Designing a small helical binder for a metallo-hydrolase

The chemical problem at this site is to cover a patch of greasy and aromatic side chains while accommodating the charged ones around it. Nonpolar groups gain from being buried, whereas charges need water or a partner. The target is an MBL fold metallo-hydrolase from an Acidimicrobiia bacterium, and the binder has 69 residues. All structures and binding effects here are computed rather than measured, so they may be mistaken.

Target sequence: MEIIPGVHNGGDSITNWYAVEDGGRVTLVDAGLPRHWDQVAAVLAAMGRGPSDVEAVVLTHAHVDHIGFAERARTELGATIRAHATDALVAEGKAEGERVTVGKLPLWKPAVWKFLVVMMRGGALKEMTVGEVVGADDGEILDVPGRPRLVHTPGHTPGSAAYHFPDHGILFSGDTLVTLAMTGGPVGPQIMPDDFHADPVAVRDSALALASIDASLVLPGHGPAFRGTPADAVAAL

Starting binder sequence: SRREEKMRRLRRRLAFLEEFMDVAKEARKSGNPEGPEEIEEAIELLAAEIEPVKAELERLSRDPDFDDR

Here is the predicted structure of the unmutated complex.
Amino acid sequence: MEIIPGVHNGGDSITNWYAVEDGGRVTLVDAGLPRHWDQVAAVLAAMGRGPSDVEAVVLTHAHVDHIGFAERARTELGATIRAHATDALVAEGKAEGERVTVGKLPLWKPAVWKFLVVMMRGGALKEMTVGEVVGADDGEILDVPGRPRLVHTPGHTPGSAAYHFPDHGILFSGDTLVTLAMTGGPVGPQIMPDDFHADPVAVRDSALALASIDASLVLPGHGPAFRGTPADAVAAL
Amino acid sequence: SRREEKMRRLRRRLAFLEEFMDVAKEARKSGNPEGPEEIEEAIELLAAEIEPVKAELERLSRDPDFDDR
């Protein structure tokens, strides 16, 4: 679906991945679930692009619903996979990732089982590793289409990152700041319940820090686009 | 070894999947008010993933020459 000219999303009812065009070339932001691979050609075609135009995937963090087709993008499209250095190691299978304790989730809420099943249908239970992920550090401007700045946002995972695309006026917030929680409920800027984060205090600090970023659109890992500034999104928390 | 490392990863994965299965079965038993169809589908999807992991662990336990390939 087109969000703005040159920025489209794929995904499902809960999880997003994005395609950003710059000068005829494409950077993907996140790689969704494994089954989202089937959407990639159609999303690119809607942008007037093809698989050969994809140069990179930048990952917000190394959870299964954000790295799902990254290895296929690497091997079949020739894309370079980028992430914060800490989560790059997790995505490569060289470090242990943070795991959600399923028994602690609010499983009495209708939306939780619905979204768990959506993720399972998408391949969330499959084992995933990415053969090579090129790490980056806080503040680094990545040499990929759109030249995003990596903003380190620890808390959801230790290596979580947001990506600021200044020329498009967009902040990709990953799971540090979402607009739909895995528990369902109202749509709008929010931090998911504590049980979804490795460090709930850190994720809150990271989300608040996003307010200083100069953008007019916030695109989260989960839920619809927020058509306002990061400061407005943070004020709504 | 590669075999032992792979088996260790598969055992951790199996432990996670079986814990998830126990949670889903408990939710089914308790009569939780969310849709029972979603819980039942989760159980089916978990079972479909658990069985291949168990089979691969069994295969590796009986393949002393794995590291030689």

The binder meets the target with two helices and the loop between them. Every substitution is in the binder, and residues numbered above 90 belong to the target. Each trial is made on, and compared with, the working design, meaning the best so far.

Q: In trial 1, what do E38D, I39L and L45I do in the binder's second helix?

A: They are predicted to be harmless, but no help, and are not kept. Asp38 and Leu39 still rest on the target's Trp113, and Ile45 on Met120. Asp38 also reaches Lys114, while the binder's Phe16 loses Val102. These conservative swaps largely preserve the chemistry.

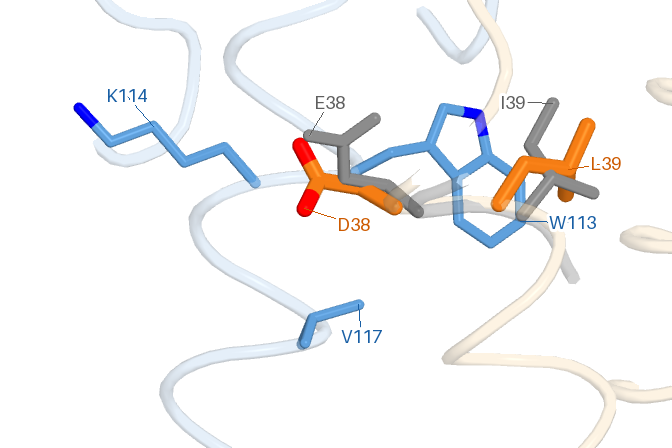
E38D and I39L near the target's Trp113, Lys114 and Val117, with old side chains gray, new ones orange and target residues blue. Throughout, dashed lines are the polar contacts of just the one model drawn; some don't hold up in repeat predictions, and the text doesn't count them.

Q: How does trial 2 fare, with F16D in the first helix, E34W in the loop and L46I in the second helix?

A: The modelled interaction gets weaker. Asp16 forms a salt bridge with the target's Arg99 but gives up the ring's packing against Arg99 and Val102. Ile46 only grazes Met120 and Leu125, which leucine covered. Trp34 adds Trp108 to its Pro110 contact, apparently too little compensation.

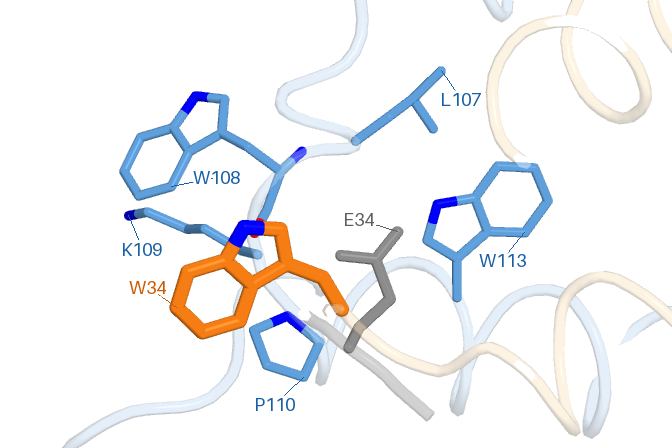
E34W beside the target's Trp108, Pro110 and Trp113.

Q: What comes of R12K, E34Y and E41Q in trial 3?

A: Predicted binding is about unchanged, so the working design stays. Lys12, in the first helix, keeps the salt bridge to the target's Glu96. Gln41, in the second, stays on Val117 and trades a salt bridge with Arg121 for a hydrogen bond. Tyr34 adds Trp108 without a net benefit.

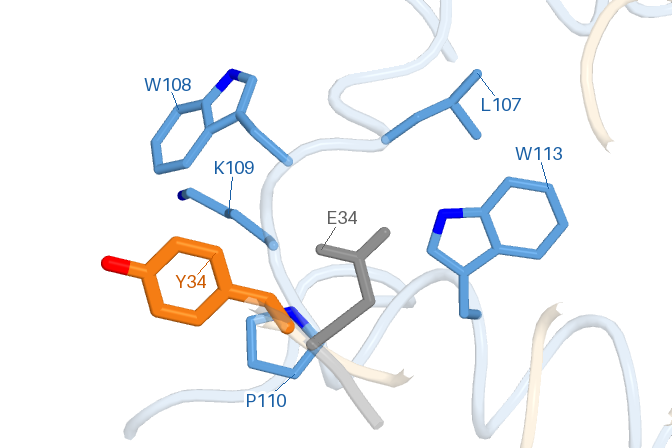
E34Y beside the target's Trp108, Pro110 and Trp113.

Q: Trial 4 combines R12L, L46K and E49A. What happens?

A: The variant is predicted to bind far worse, and the model cannot place it reliably. The substitutions remove the binder's salt bridges from Arg12 to Glu96 and from Glu49 to Lys126. They also put a charge where Leu46 lay against Met120 and Leu125. Any of these could be costly.

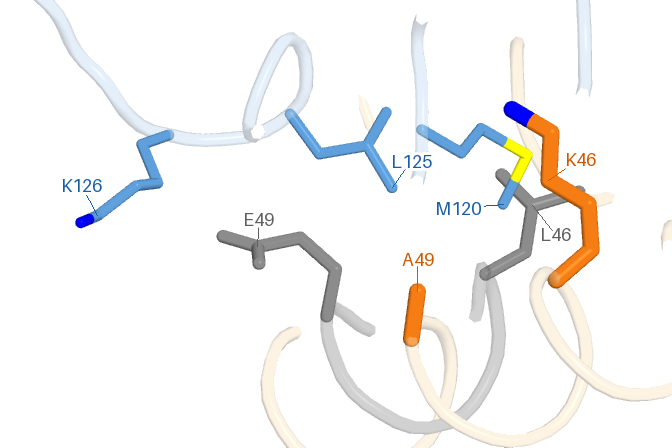
L46K and E49A with the target's Met120, Leu125 and Lys126.

Q: What is the effect of R13W, F20Q and E41Y in trial 5?

A: They are predicted to be very harmful, and no trustworthy complex emerges. Phe20, in the first helix, normally nestles among the target's Val102, Trp113, Leu116, Met120 and Leu125, a poor environment for polar glutamine. Its loss is a plausible cause, but so is replacing Arg13, which hydrogen-bonds to the Leu125 backbone, or Glu41, which pairs with Arg121.

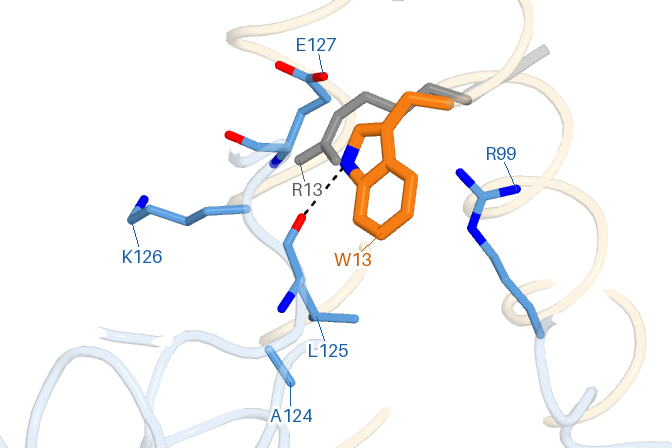
R13W near the target's Arg99, Leu125, Lys126 and Glu127.

Q: Trial 6 alters the first helix with R13E, L17Y and A24I. How does it compare?

A: It is far inferior by the score, and its binding position is uncertain. Judging from the old contacts, Glu13 would bring a negative charge near the target's Glu127. Tyr17 and Ile24 would add bulk where leucine and alanine already meet Leu125 and Trp113.

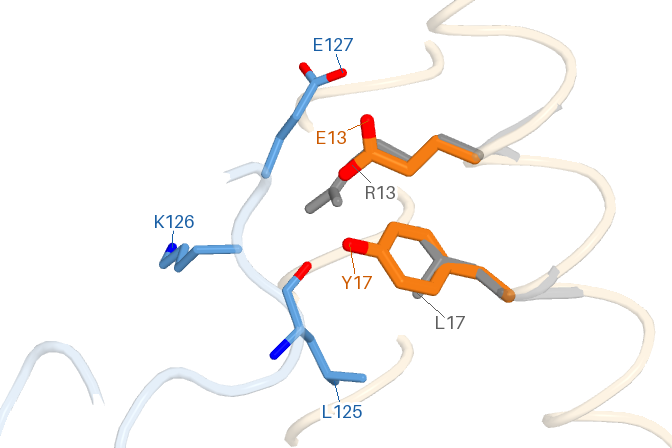
R13E and L17Y, overlaid on the earlier design's pose, with the target's Leu125, Lys126 and Glu127.

Q: What about A42I, L45M and L46Y, all in the second helix, in trial 7?

A: These are predicted to weaken binding greatly, leaving no dependable arrangement to inspect. All the original side chains lie against the target's Met120, with Ala42 also on Trp113 and Leu46 on Leu125. Larger replacements may hold the helix away from this surface.

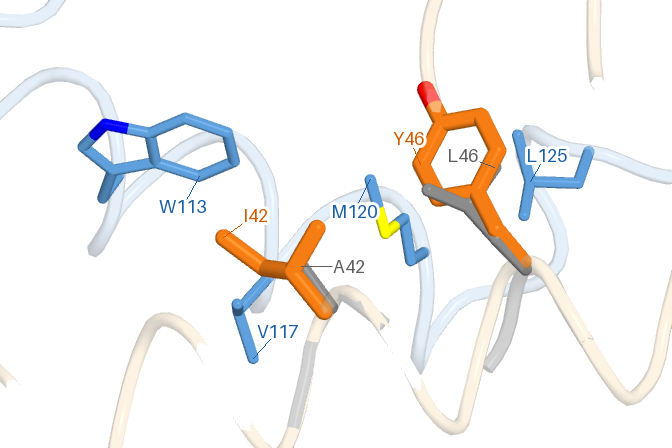
A42I and L46Y, overlaid on the earlier design's pose, with the target's Trp113, Val117, Met120 and Leu125.

Q: Where do F20Y and E49P lead in trial 8?

A: The design is predicted to bind worse. Of Phe20's nonpolar partners, Tyr20 retains only Val102, perhaps because its hydroxyl resists burial. Pro49 loses the target's Lys126, scarcely reaches Leu125 and may distort its helix. Contacts shift elsewhere too: the binder's Glu19 replaces Phe16 on Val102, and Pro33 replaces Glu34 on Pro110 while also meeting Trp108.

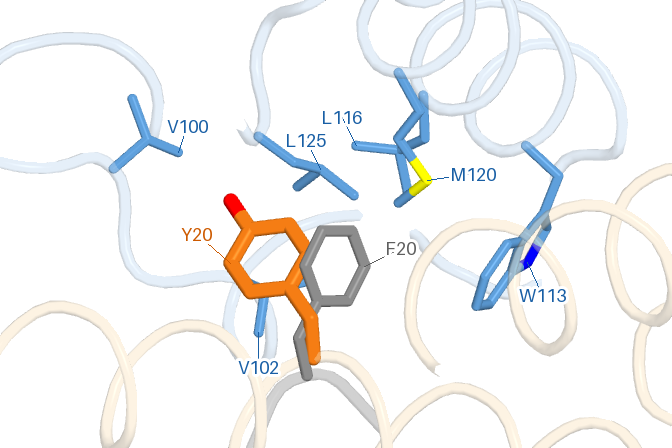
F20Y among the target's Val102, Trp113, Leu116, Met120 and Leu125.

Q: What do E18Q and E38L bring in trial 9?

A: The modelled interaction stays about the same, and neither is kept. Position 18, in the first helix, has no lasting target contact in either form. Leu38 extends from the target's Trp113 to Lys114 and Val117, so touching more residues need not improve a design.

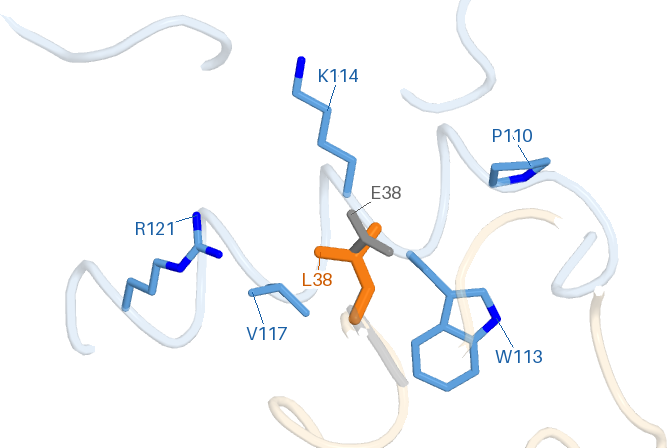
E38L near the target's Trp113, Lys114 and Val117.

Q: Trial 10 pairs R13N with E34G. What follows?

A: The modelled interaction gets stronger, and both enter the working design. Asn13 loses Lys126 but keeps the Glu127 contact and the hydrogen bond to the Leu125 backbone, and adds a hydrogen bond to the target's Arg99. A neutral amide plausibly suits that positive neighbor better than arginine does. Gly34 gives up packing on Pro110 and only skims the surface, but may let the loop settle: the binder's Pro33 now meets Trp108. Its Arg9 also gains Glu127 and Thr129. The credit cannot be divided between the substitutions.

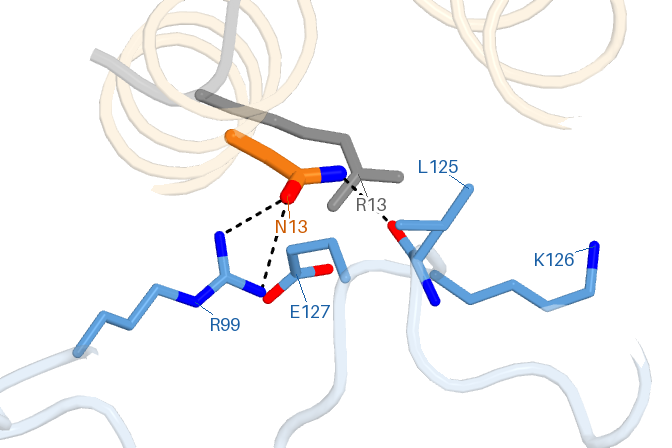
R13N with the target's Arg99, Leu125, Lys126 and Glu127.

Q: How do F16L and A24G, both in the first helix, perform in trial 11?

A: The result is far inferior by the score. Leu16 no longer holds the target's Arg99 or Val102, and Gly24 hardly reaches Trp113. The binder's Arg9 and Arg12 also lose packing, suggesting that the helix sits less snugly. Glycine may additionally destabilize it.

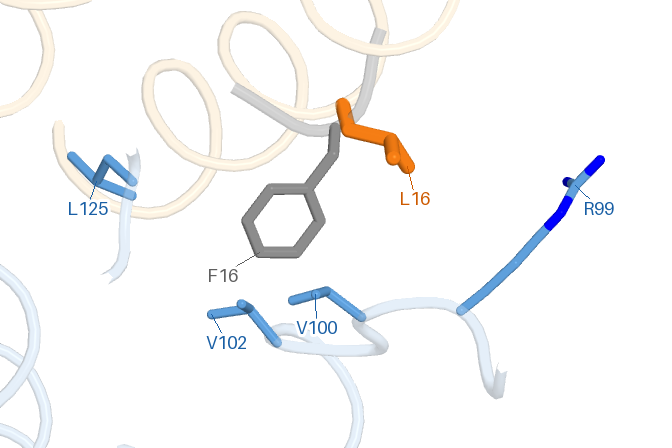
F16L near the target's Arg99, Val100, Val102 and Leu125.

Q: What results from F16Y, A42S and L45E in trial 12?

A: The variant is predicted to bind far worse, with no convincing placement on the target. Each substitution adds polarity at a packing contact: Phe16 on Arg99 and Val102, Ala42 on Trp113 and Met120, and Leu45 on Met120. Burying these polar groups may be expensive, though tyrosine cannot be judged separately.

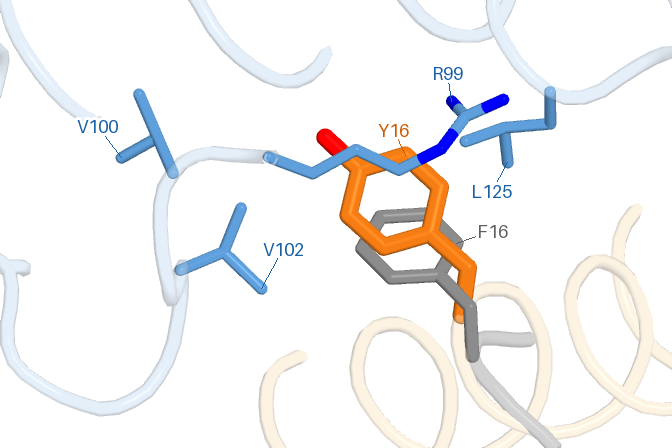
F16Y near the target's Arg99, Val100, Val102 and Leu125.

Q: In trial 13, what do F16W, A24S and P52E do?

A: Together they are predicted to strengthen binding, and all are carried forward. Trp16 keeps the target's Arg99 and Val102, reaches Leu125 and hydrogen-bonds to the Val100 backbone. Its indole offers both a broader face and an NH donor. Ser24 stays against Trp113. In the second helix, Glu52 forms a salt bridge with Lys126 where proline made no stable contact, and removing proline may also steady the helix. No variant separates these contributions.

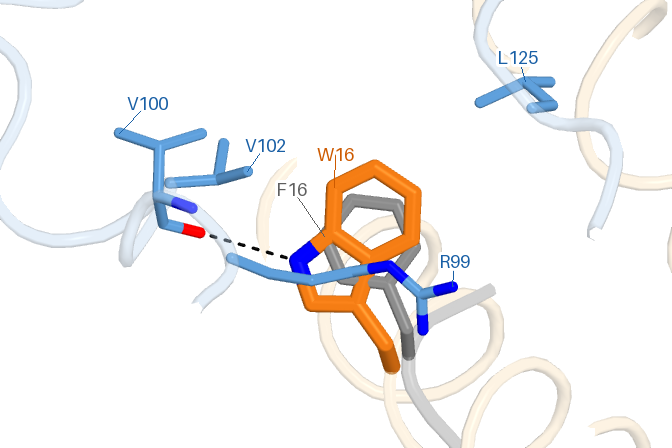
F16W with the target's Arg99, Val100, Val102 and Leu125.

Q: Trial 14 makes I39Y and A42L in the second helix. What is the outcome?

A: The modelled interaction gets much weaker. Both positions still touch the target's Trp113, and Leu42 still touches Met120, but their neighbors suffer. The binder's Glu38 loses Trp113, Leu46 loses Met120, and Asn32 in the loop loses a hydrogen bond to the Leu107 backbone. The added bulk probably wedges the surfaces apart.

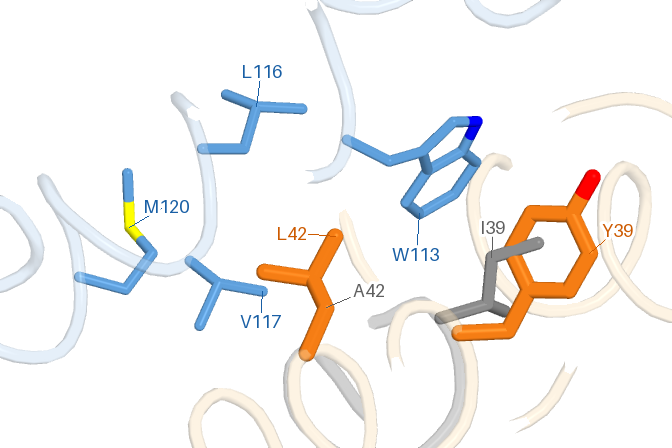
A42L and I39Y with the target's Trp113, Leu116, Val117 and Met120.

Q: What do V23I, E38L and E49Q change in trial 15?

A: They are predicted to be harmless overall, and the working design stands. Ile23, in the first helix, stays on the target's Val102, and Leu38 adds Lys114. Gln49 keeps its packing on Leu125 and Lys126 without the salt bridge. The binder's Asn32 gains a hydrogen bond to Trp113 while Asn13 loses its bond to Arg99, so gains and losses may cancel.

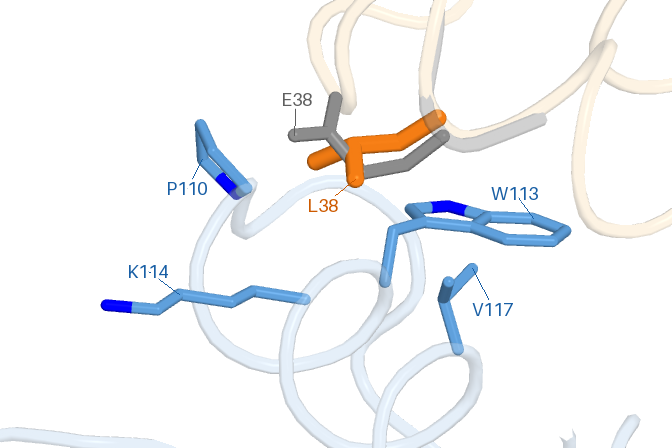
E38L beside the target's Trp113, Lys114 and Val117.

Q: How does trial 16 turn out, with A27Q and E56K?

A: Predicted binding holds level, and neither is adopted. Gln27, in the first helix, keeps alanine's contact with the target's Trp113 and extends to Leu107, so there appears to be room here. Position 56, in the second helix, has no persistent target contact with either charge.

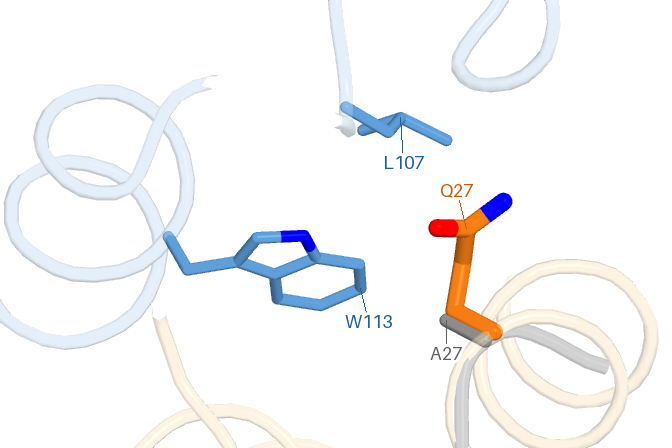
A27Q with the target's Leu107 and Trp113.

Q: What happens with G35A, E38L and E49Q in trial 17?

A: The variant is about equal by the score and is not kept. In the loop, Ala35 gains packing on the target's Pro110 and Trp113, and Asn32 engages Trp108. Leu38 again adds Lys114. Against that, both Gln49 and Glu52 lack salt bridges to Lys126, and Asn13 loses its bond to Arg99. Better packing may be offset by lost polar contacts.

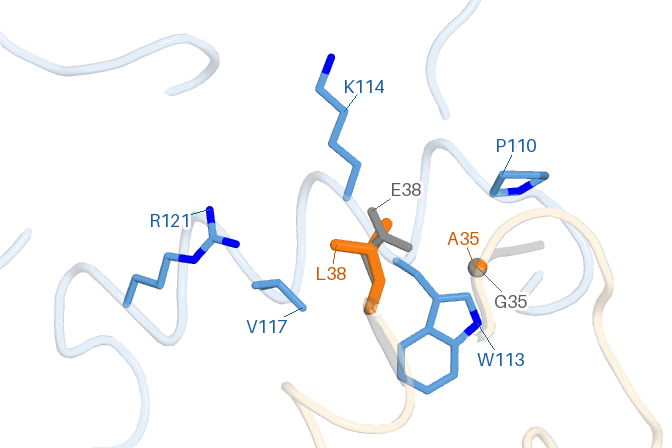
E38L and G35A with the target's Pro110, Trp113, Lys114 and Val117.

The best design overall comes from trial 13 and carries R13N, F16W, A24S, E34G and P52E. It is predicted to bind better than the starting binder, and its interface is modelled with confidence.

Final binder sequence: SRREEKMRRLRRNLAWLEEFMDVSKEARKSGNPGGPEEIEEAIELLAAEIEEVKAELERLSRDPDFDDR

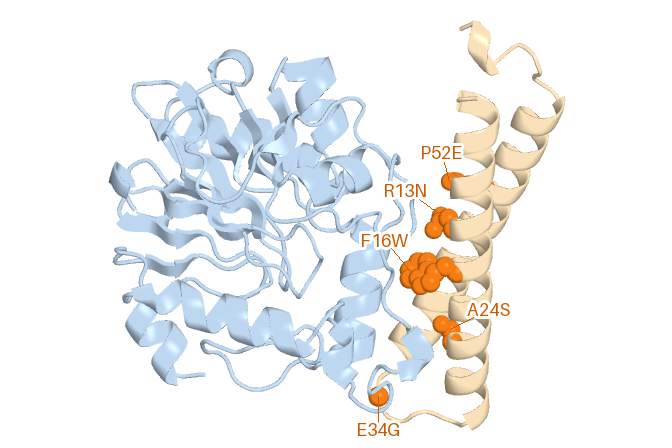
The whole final complex, with the target pale blue, the binder pale orange and side chains that differ from the start as orange spheres.

What does this target want from a binder? Because the substitutions come in groups, lessons about single positions are inferences. The predictions favor a closely fitted nonpolar center: the binder's Phe20 against Val102, Leu116, Met120 and Leu125, supported by Leu17, Leu45 and Leu46. Beside the target's Trp113 they favor small side chains, alanine at 42 and alanine or serine at 24. At 16 they favor tryptophan, which combines packing with a backbone hydrogen bond.

Around that center, the predictions favor complementary polar groups: Asn13 toward the target's Arg99 and Leu125 backbone, positive side chains at 9 and 12 toward Glu127 and Glu96, and glutamates at 41, 49 and 52 toward Arg121 and Lys126. Glutamine appears tolerable at 41 and 49, glycine suits position 34 alongside Asn13, and positions 27 and 38 accept some variety. The changes to avoid are added bulk at 24 or 42, polar groups at 20, 45 or 46, a smaller side chain at 16, and glycine or proline within the contacting helices.